A binder for this site on acylphosphatase from Psychrosphaera faces a mixed chemical problem. Along two helices and a neighbouring loop, nonpolar side chains lie among lysines, glutamates and amides. The binder has to cover the greasy parts while leaving the polar groups with either a partner or access to water.

The target sequence is: MKTYKYIVTGKVQGVWFRKNTKQIATQLGMTGYANNLVTGQVKVMATGTDEQHKELKAFLHVGSENAEVQTVDTEEMPQTSFEDFTTG

The starting binder is a nanobody (VHH): QVQLQESGGGLVQAGGSLRLSCAASAADFEDYVMGWYRQAPGKERAAAAAATHSGVTFAADSVKGRFTISRDNAKNTVYLQMNSLKPEDTAVYYCAAVNVDDPDQFYWGQGTQVTVSS

Predicted structure:
Amino acid sequence: MKTYKYIVTGKVQGVWFRKNTKQIATQLGMTGYANNLVTGQVKVMATGTDEQHKELKAFLHVGSENAEVQTVDTEEMPQTSFEDFTTG
Amino acid sequence: QVQLQESGGGLVQAGGSLRLSCAASAADFEDYVMGWYRQAPGKERAAAAAATHSGVTFAADSVKGRFTISRDNAKNTVYLQMNSLKPEDTAVYYCAAVNVDDPDQFYWGQGTQVTVSS
């Protein structure tokens, strides 16, 4: 299990991006969160297996119907335990 | 390089159904998130549905309950079952593929027209 931070840049707030990320991450079996940042970006923290992270990262480039994802900046973080996957 | 070929588009009356197919020429089809995008006249291309190789699916709220994505990894094919079609669903529908190991690269089909008459 590893924890990664994904900073998603683009038209990603107000377009259901966080809701879709929670749905996909939960179905993959991951825990963490997806939160809007004041910069207009979305911060995703996720804990899961390497395979789950590969799928999540690819999905983050899809986003949602009205999202326009420009970049997904990825950084490995110290392993963190989360109870579930939330949005904020 | 991935090649994607859509089929199954056409004219249909509101309330009707269509099934779109996308055949992929990829040796490692299982490594792709597959999706359907659509572009209505005067609008930007938007994601309608997607499926990961492990079977996790997404559908846009505008089509949830009406559109179902599925994939057949043995046939390198992804499908979009579209039910209860509305005139607002009129668009060019594009198959898309994103490799999980190189997710910055999207591959696109040429598109298939779906027209829903009232």

All structures and binding outcomes here come from computation, and none has been measured. Residues are numbered sequentially along each chain, with no antibody numbering scheme. Each step makes a substitution in the working design, the best one so far, and is compared with it.

## Step 1: Lysine at position 100

What does V100K do in the binder's CDR3? The modelled interaction stays about the same, so the working design keeps valine. Val100 packs against the target's Lys54, Glu55 and Ala58. Lysine gives up Ala58 but forms salt bridges with target Glu51 and Glu55, while binder Val56 gains contact with target Phe59. The cost of stripping water from the charges may cancel what the new pairs offer.

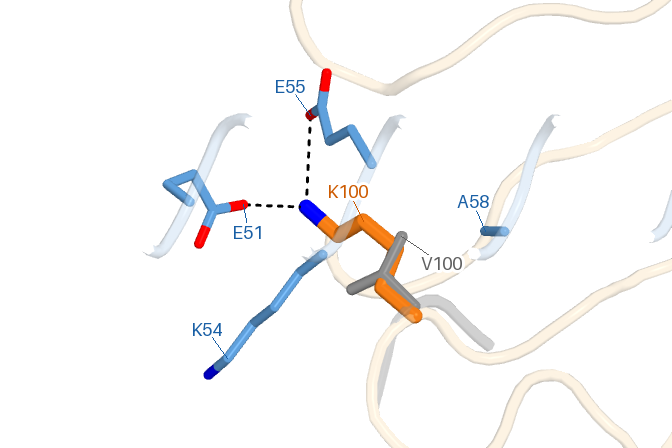
V100K is shown with the old side chain in gray, the new one in orange, and target Glu51, Lys54, Glu55 and Ala58 in blue. These views use one predicted model apiece and draw its polar contacts as dashes; the text counts only contacts that most of the models share.

## Step 2: Glycine at position 58

How does the binder respond to F58G in CDR2? The modelled interaction gets weaker. Binder Phe58 lies against the target's Asn20, Phe59 and Ser64, and glycine has no side chain to cover that surface. The variant cannot be placed reliably on the target, so its contacts are unknown.

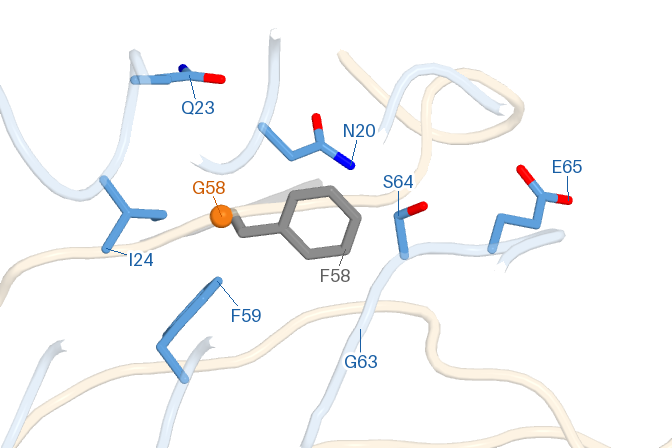
F58G is shown near target Asn20, Phe59 and Ser64.

## Step 3: Leucine at position 58

What happens with F58L? Predicted binding weakens, and no dependable arrangement of the complex emerges. Leucine is nonpolar, but it is smaller than phenylalanine and lacks a flat face. Greasiness alone seems insufficient beside the target's Phe59.

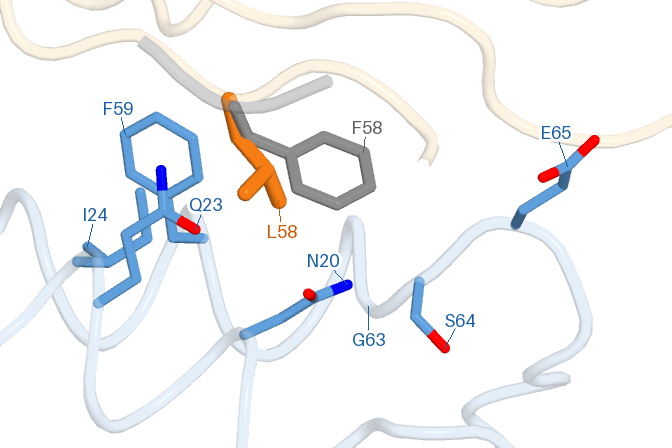
F58L is shown with target Asn20, Ile24, Phe59 and Ser64.

## Step 4: Glutamate at position 58

How does F58E compare? It gives a weaker modelled interaction, with the binder's position left uncertain. Glutamate could in principle accept hydrogen bonds from target Asn20 or Ser64. However, it removes the ring and brings a charge toward target Phe59, which is probably a poor exchange.

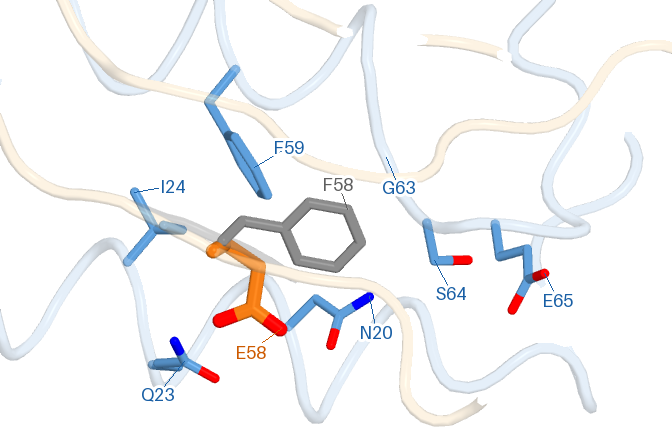
F58E, laid onto the earlier design's pose, is shown near target Asn20, Phe59 and Ser64.

## Step 5: Tryptophan at position 33

What does V33W bring to CDR1? The modelled interaction weakens. Binder Val33 only grazes the target's Ala58 and Val62, but a light contact need not mean there is much spare room. The large indole may crowd the helix, though the predicted complex is too uncertain to show this.

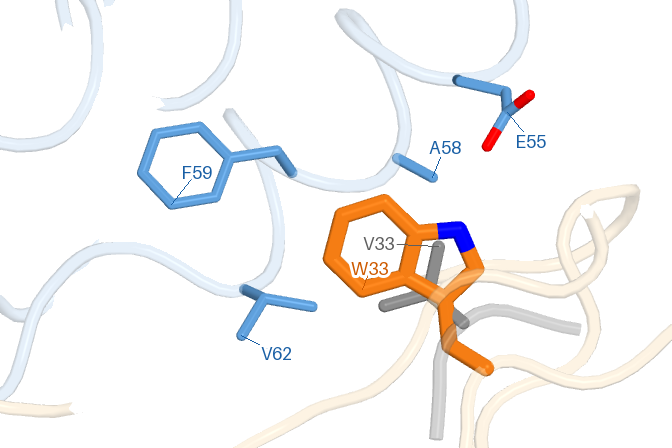
V33W is shown beside target Glu55, Ala58, Phe59 and Val62.

## Step 6: Aspartate at position 58

What follows from F58D? Binding is predicted to be weaker, and the binder finds no well-defined placement. Aspartate is short and charged, so it probably cannot replace the ring's packing on target Asn20, Phe59 and Ser64. The working design retains Phe58.

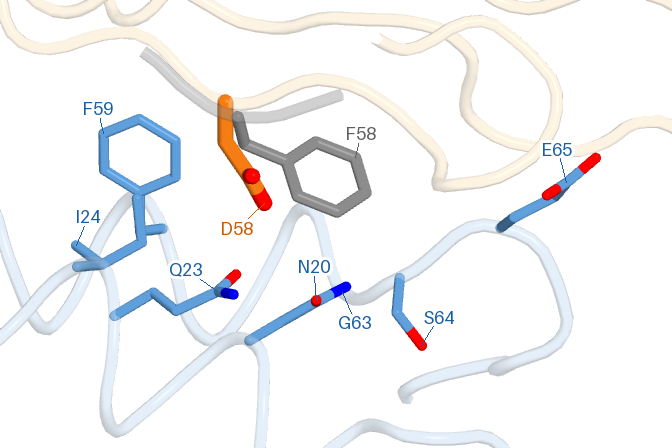
F58D is shown near target Asn20, Phe59 and Ser64.

## Step 7: Tyrosine at position 106

What is the effect of F106Y in CDR3? The computed interaction becomes weaker. Binder Phe106 packs against the target's His61, and tyrosine keeps the ring while adding a hydroxyl. That group may lack room or a partner, but without a trustworthy structure the cause remains open.

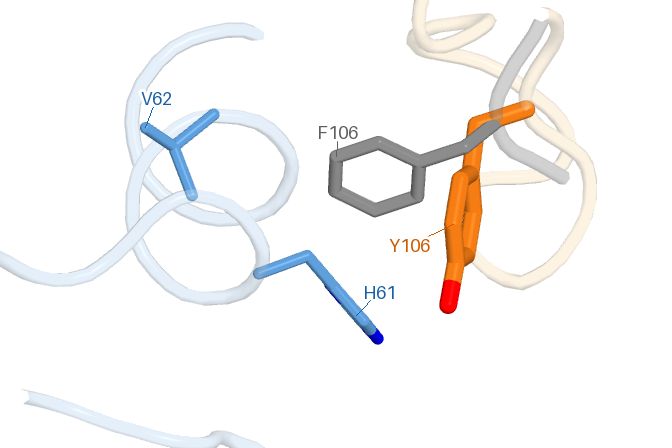
F106Y is shown beside target His61 and Val62.

## Step 8: Glycine at position 103

How does P103G fare in CDR3? It weakens the modelled interaction and leaves the docking in doubt. Binder Pro103 rests on the target's Lys57, Ala58 and His61, and its ring also restrains the loop's backbone. Glycine offers neither the surface nor the stiffness, and either loss could matter.

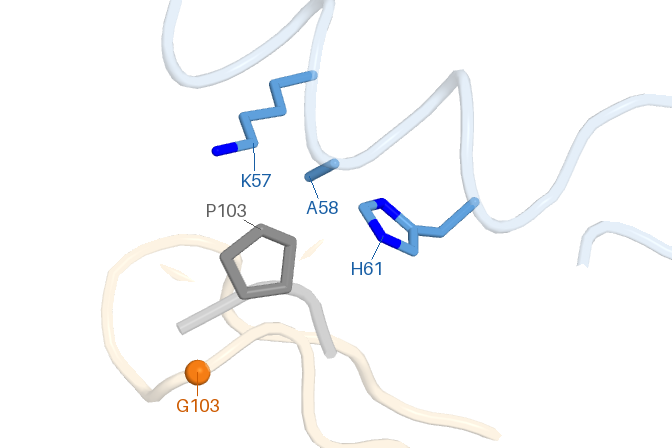
P103G, laid onto the earlier design's pose, is shown with target Lys57, Ala58 and His61.

## Step 9: Proline at position 106

What comes of F106P? The modelled interaction gets weaker, and the complex is poorly defined. Proline removes the aromatic ring that meets target His61 and may also bend the base of CDR3. Taken with the tyrosine result, this suggests a preference for a plain phenyl ring here.

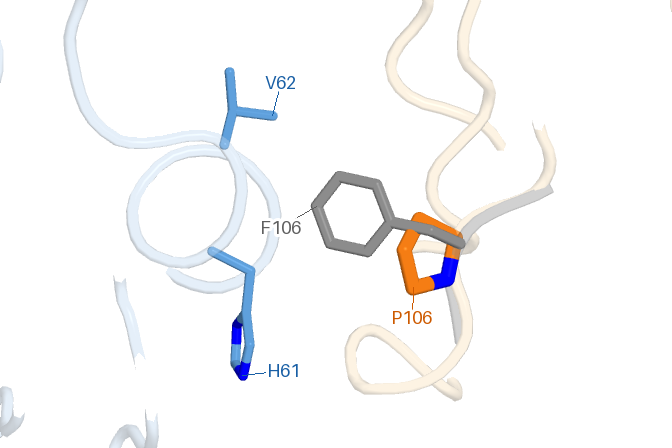
F106P is shown beside target His61 and Val62.

## Step 10: Threonine at position 56

What does V56T change in CDR2? Predicted binding is weaker, with no reliable placement of the binder. Binder Val56 nestles against the target's Ile24, Gln27 and Leu28. Threonine has nearly the same shape but swaps a methyl for a hydroxyl, which probably suits this largely nonpolar patch poorly.

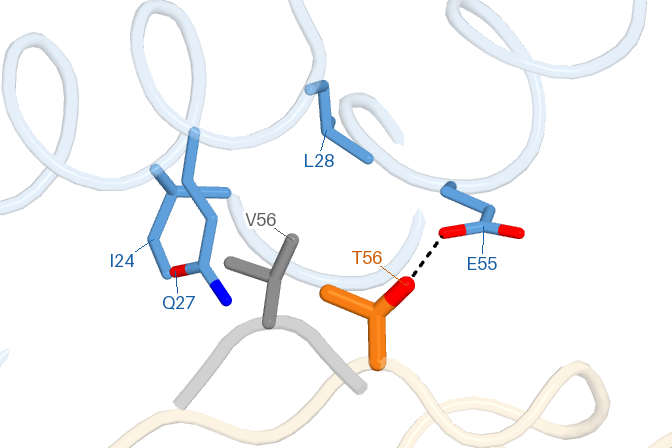
V56T is shown with target Ile24, Gln27, Leu28 and Glu55.

## Step 11: Methionine at position 50

How does A50M affect the binder? The modelled interaction comes out weaker. Binder Ala50, in CDR2, makes only glancing contact with the target's Val62. Methionine offers more nonpolar surface but may not fit in the gap, an inference that the uncertain structure cannot confirm.

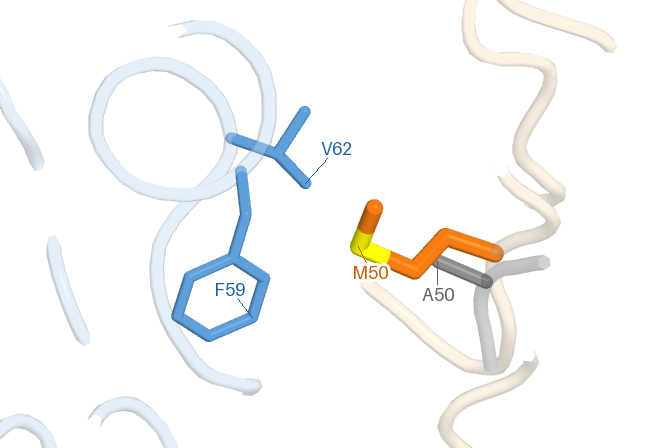
A50M is shown near target Phe59 and Val62.

## Step 12: Serine at position 99

What happens with N99S in CDR3? The modelled interaction gets stronger, and the variant becomes the working design. Both asparagine and serine merely brush the target's Ala58, so direct contact does not explain the gain. Elsewhere, binder Ser54 picks up a backbone hydrogen bond to target Glu55, which may reflect a small resettling of the loops.

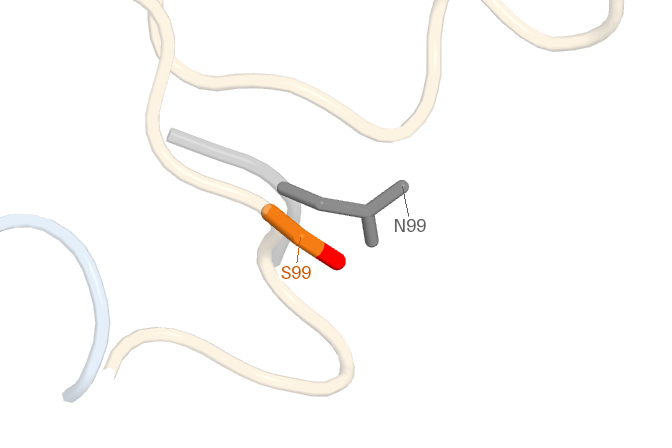
N99S is shown alone, with no target residue close enough to be drawn.

## Step 13: Serine at position 52

What does T52S do in CDR2? The modelled interaction becomes much stronger, and this substitution is carried forward with N99S. Binder Thr52 packs on the target's Glu55 and hydrogen bonds to it. Serine keeps that bond and now packs against target Phe59, as do binder Val33 and Val56, although the backbone hydrogen bond from binder Ser54 disappears.

Removing a methyl group plausibly lets the binder sit closer around Phe59 while the hydroxyl goes on serving Glu55. A smaller side chain can help by letting its neighbours reach the target.

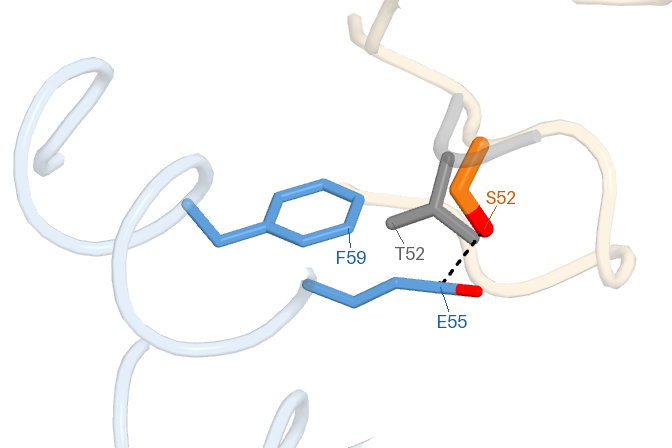
T52S is shown with target Glu55 and Phe59.

## Step 14: Tryptophan at position 58

How does F58W compare with the working design? The computed interaction is weaker, so phenylalanine stays. Tryptophan still packs on target Asn20 and Ser64, adds a hydrogen bond to Asn20 and reaches Ile24, but it loses contact with Phe59. Binder Ala50 now touches that residue, apparently without making up the difference. The five replacements tried at binder position 58 suggest that phenylalanine's particular size and shape matter.

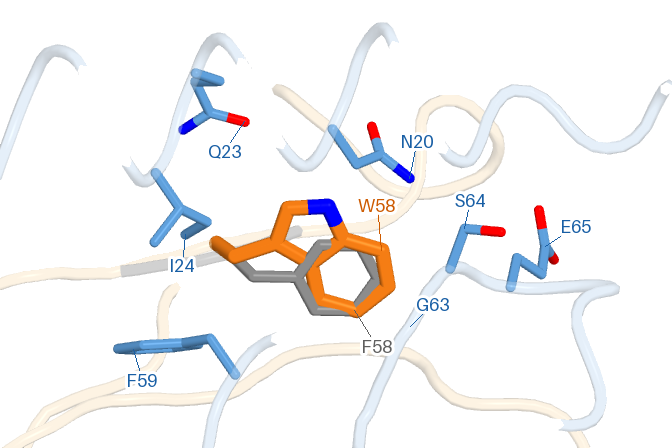
F58W is shown with target Asn20, Ile24, Phe59 and Ser64.

## Step 15: Isoleucine at position 98

What is the result of V98I in CDR3? Predicted binding strengthens, and the substitution joins the working design. Binder Val98 packs on the target's Ala58, and isoleucine keeps that contact while extending to Val62. Binder Phe58 also comes to rest on target Val62. The extra carbon probably fills a small nonpolar gap while preserving valine's branching next to the backbone.

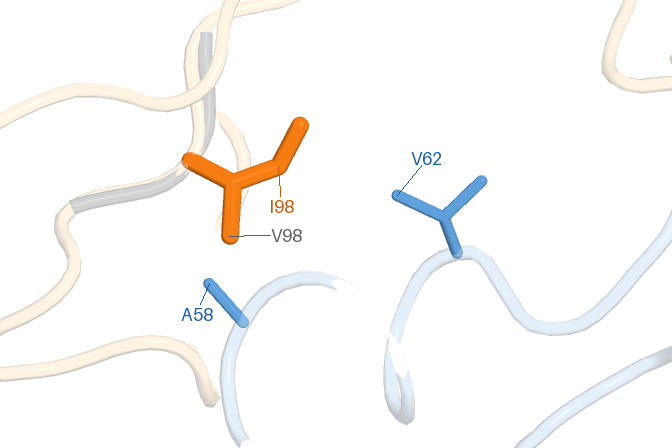
V98I is shown beside target Ala58 and Val62.

## Step 16: Threonine at position 33

What follows from V33T? The modelled interaction weakens, and valine is retained. In the working design, binder Val33 packs on the target's Ala58 and Phe59, whereas threonine holds only Phe59. Binder Val100 also loses its packing on target Glu55. With tryptophan weaker too, position 33 appears to need a side chain that is both compact and nonpolar.

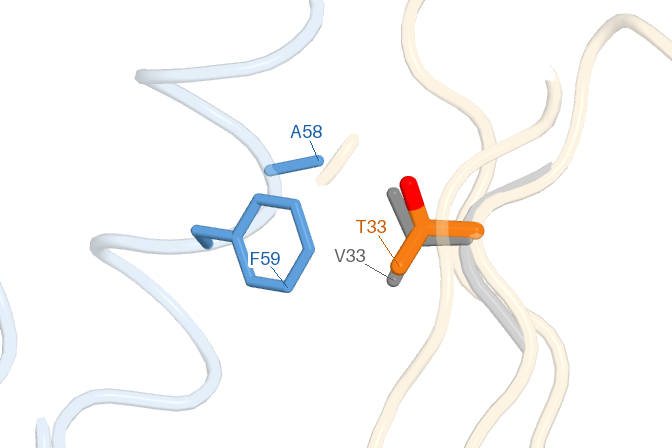
V33T is shown beside target Ala58 and Phe59.

## Step 17: Methionine at position 98

How does I98M fare? It makes the modelled interaction much weaker. Binder Ile98 packs on target Ala58 and Val62, while methionine leaves Ala58 and scarcely reaches Val62. Binder Ser52 stops packing on target Glu55, and binder Asp104 trades its hydrogen bond to target His61 for simple contact. The flexible, unbranched chain seems to fill this space less well than isoleucine, despite its similar volume.

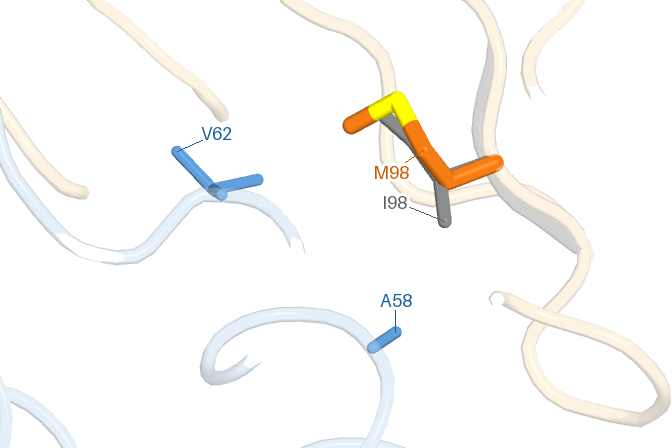
I98M is shown beside target Ala58 and Val62.

## Step 18: Arginine at position 50

What does A50R do? Predicted binding becomes far weaker, and the binder can no longer be positioned with confidence. Binder Ala50 just skims the target's Phe59 in the working design. Arginine would bring bulk and charge to that nonpolar spot. Since uncharged methionine also weakened the prediction, limited space is the likeliest shared explanation.

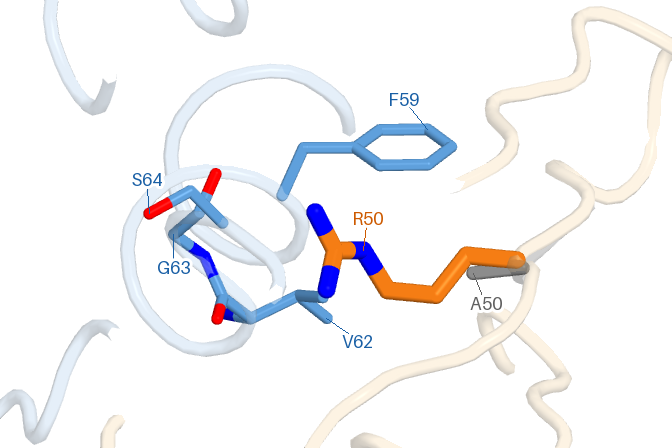
A50R, laid onto the earlier design's pose, is shown near target Phe59, Val62, Gly63 and Ser64.

## Step 19: Methionine at position 56

What happens with V56M? The modelled interaction gets much weaker, and the working design is unchanged. Methionine touches the same target residues as valine: Ile24, Gln27, Leu28 and Phe59. The visible losses lie elsewhere, as binder Ser52 and Val100 both stop packing on target Glu55. The longer chain may prop the binder away from that helix, though these changes only partly explain so large a drop.

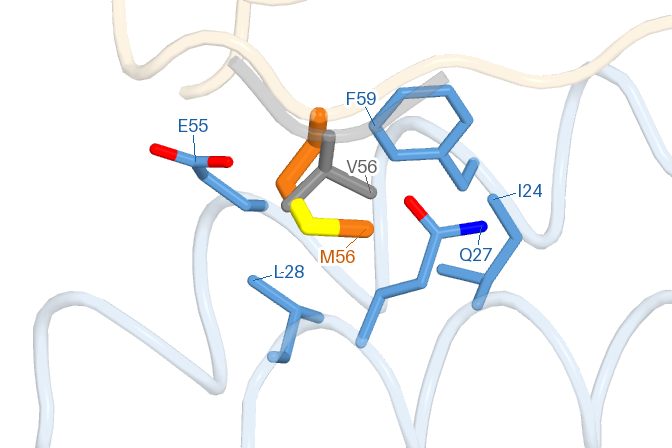
V56M is shown with target Ile24, Gln27, Leu28, Glu55 and Phe59.

## What the target wants from a binder

The best design overall carries T52S/V98I/N99S. Its modelled interaction is much stronger than the starting nanobody's, and its interface is predicted with confidence.

Its sequence is: QVQLQESGGGLVQAGGSLRLSCAASAADFEDYVMGWYRQAPGKERAAAAAASHSGVTFAADSVKGRFTISRDNAKNTVYLQMNSLKPEDTAVYYCAAISVDDPDQFYWGQGTQVTVSS

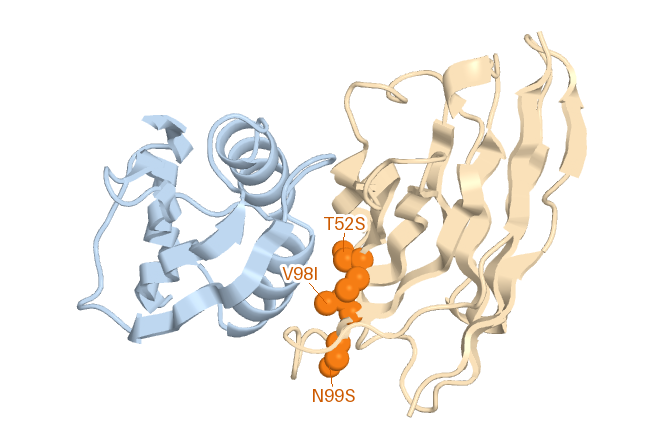
The whole final complex is shown with the target in pale blue, the binder in pale orange and the side chains that differ from the start as orange spheres.

The predictions favor a close nonpolar fit around the target's Ala58, Phe59 and Val62. On the binder, that means phenylalanine at 58, valine at 33 and isoleucine at 98, with another valine at 56 reaching across to target Ile24 and Leu28. Binder Pro103 and Phe106 are the preferred cover for target His61. Small residues are favored too: alanine at binder position 50, serine at 52 to hydrogen bond with target Glu55, and serine at 99 for less clear reasons.

Polar contacts surround this core in the model. Binder Arg38, Asp61 and Asp101 pair with target Glu65, Lys19 and Lys54 respectively, while binder Ser54, Ser62 and Asp104 hydrogen bond to target Glu55, Glu65 and His61. These binder positions were never varied, so their individual worth is untested.

The predictions argue against bulk at binder positions 33 and 50, hydroxyls at 33, 56 and 106, methionine at 56 or 98, and giving up the native rings at 58, 103 and 106. An added salt bridge or hydrogen bond does not by itself improve predicted binding here. What the models favor is side chains sized to let the whole binding face settle against the target.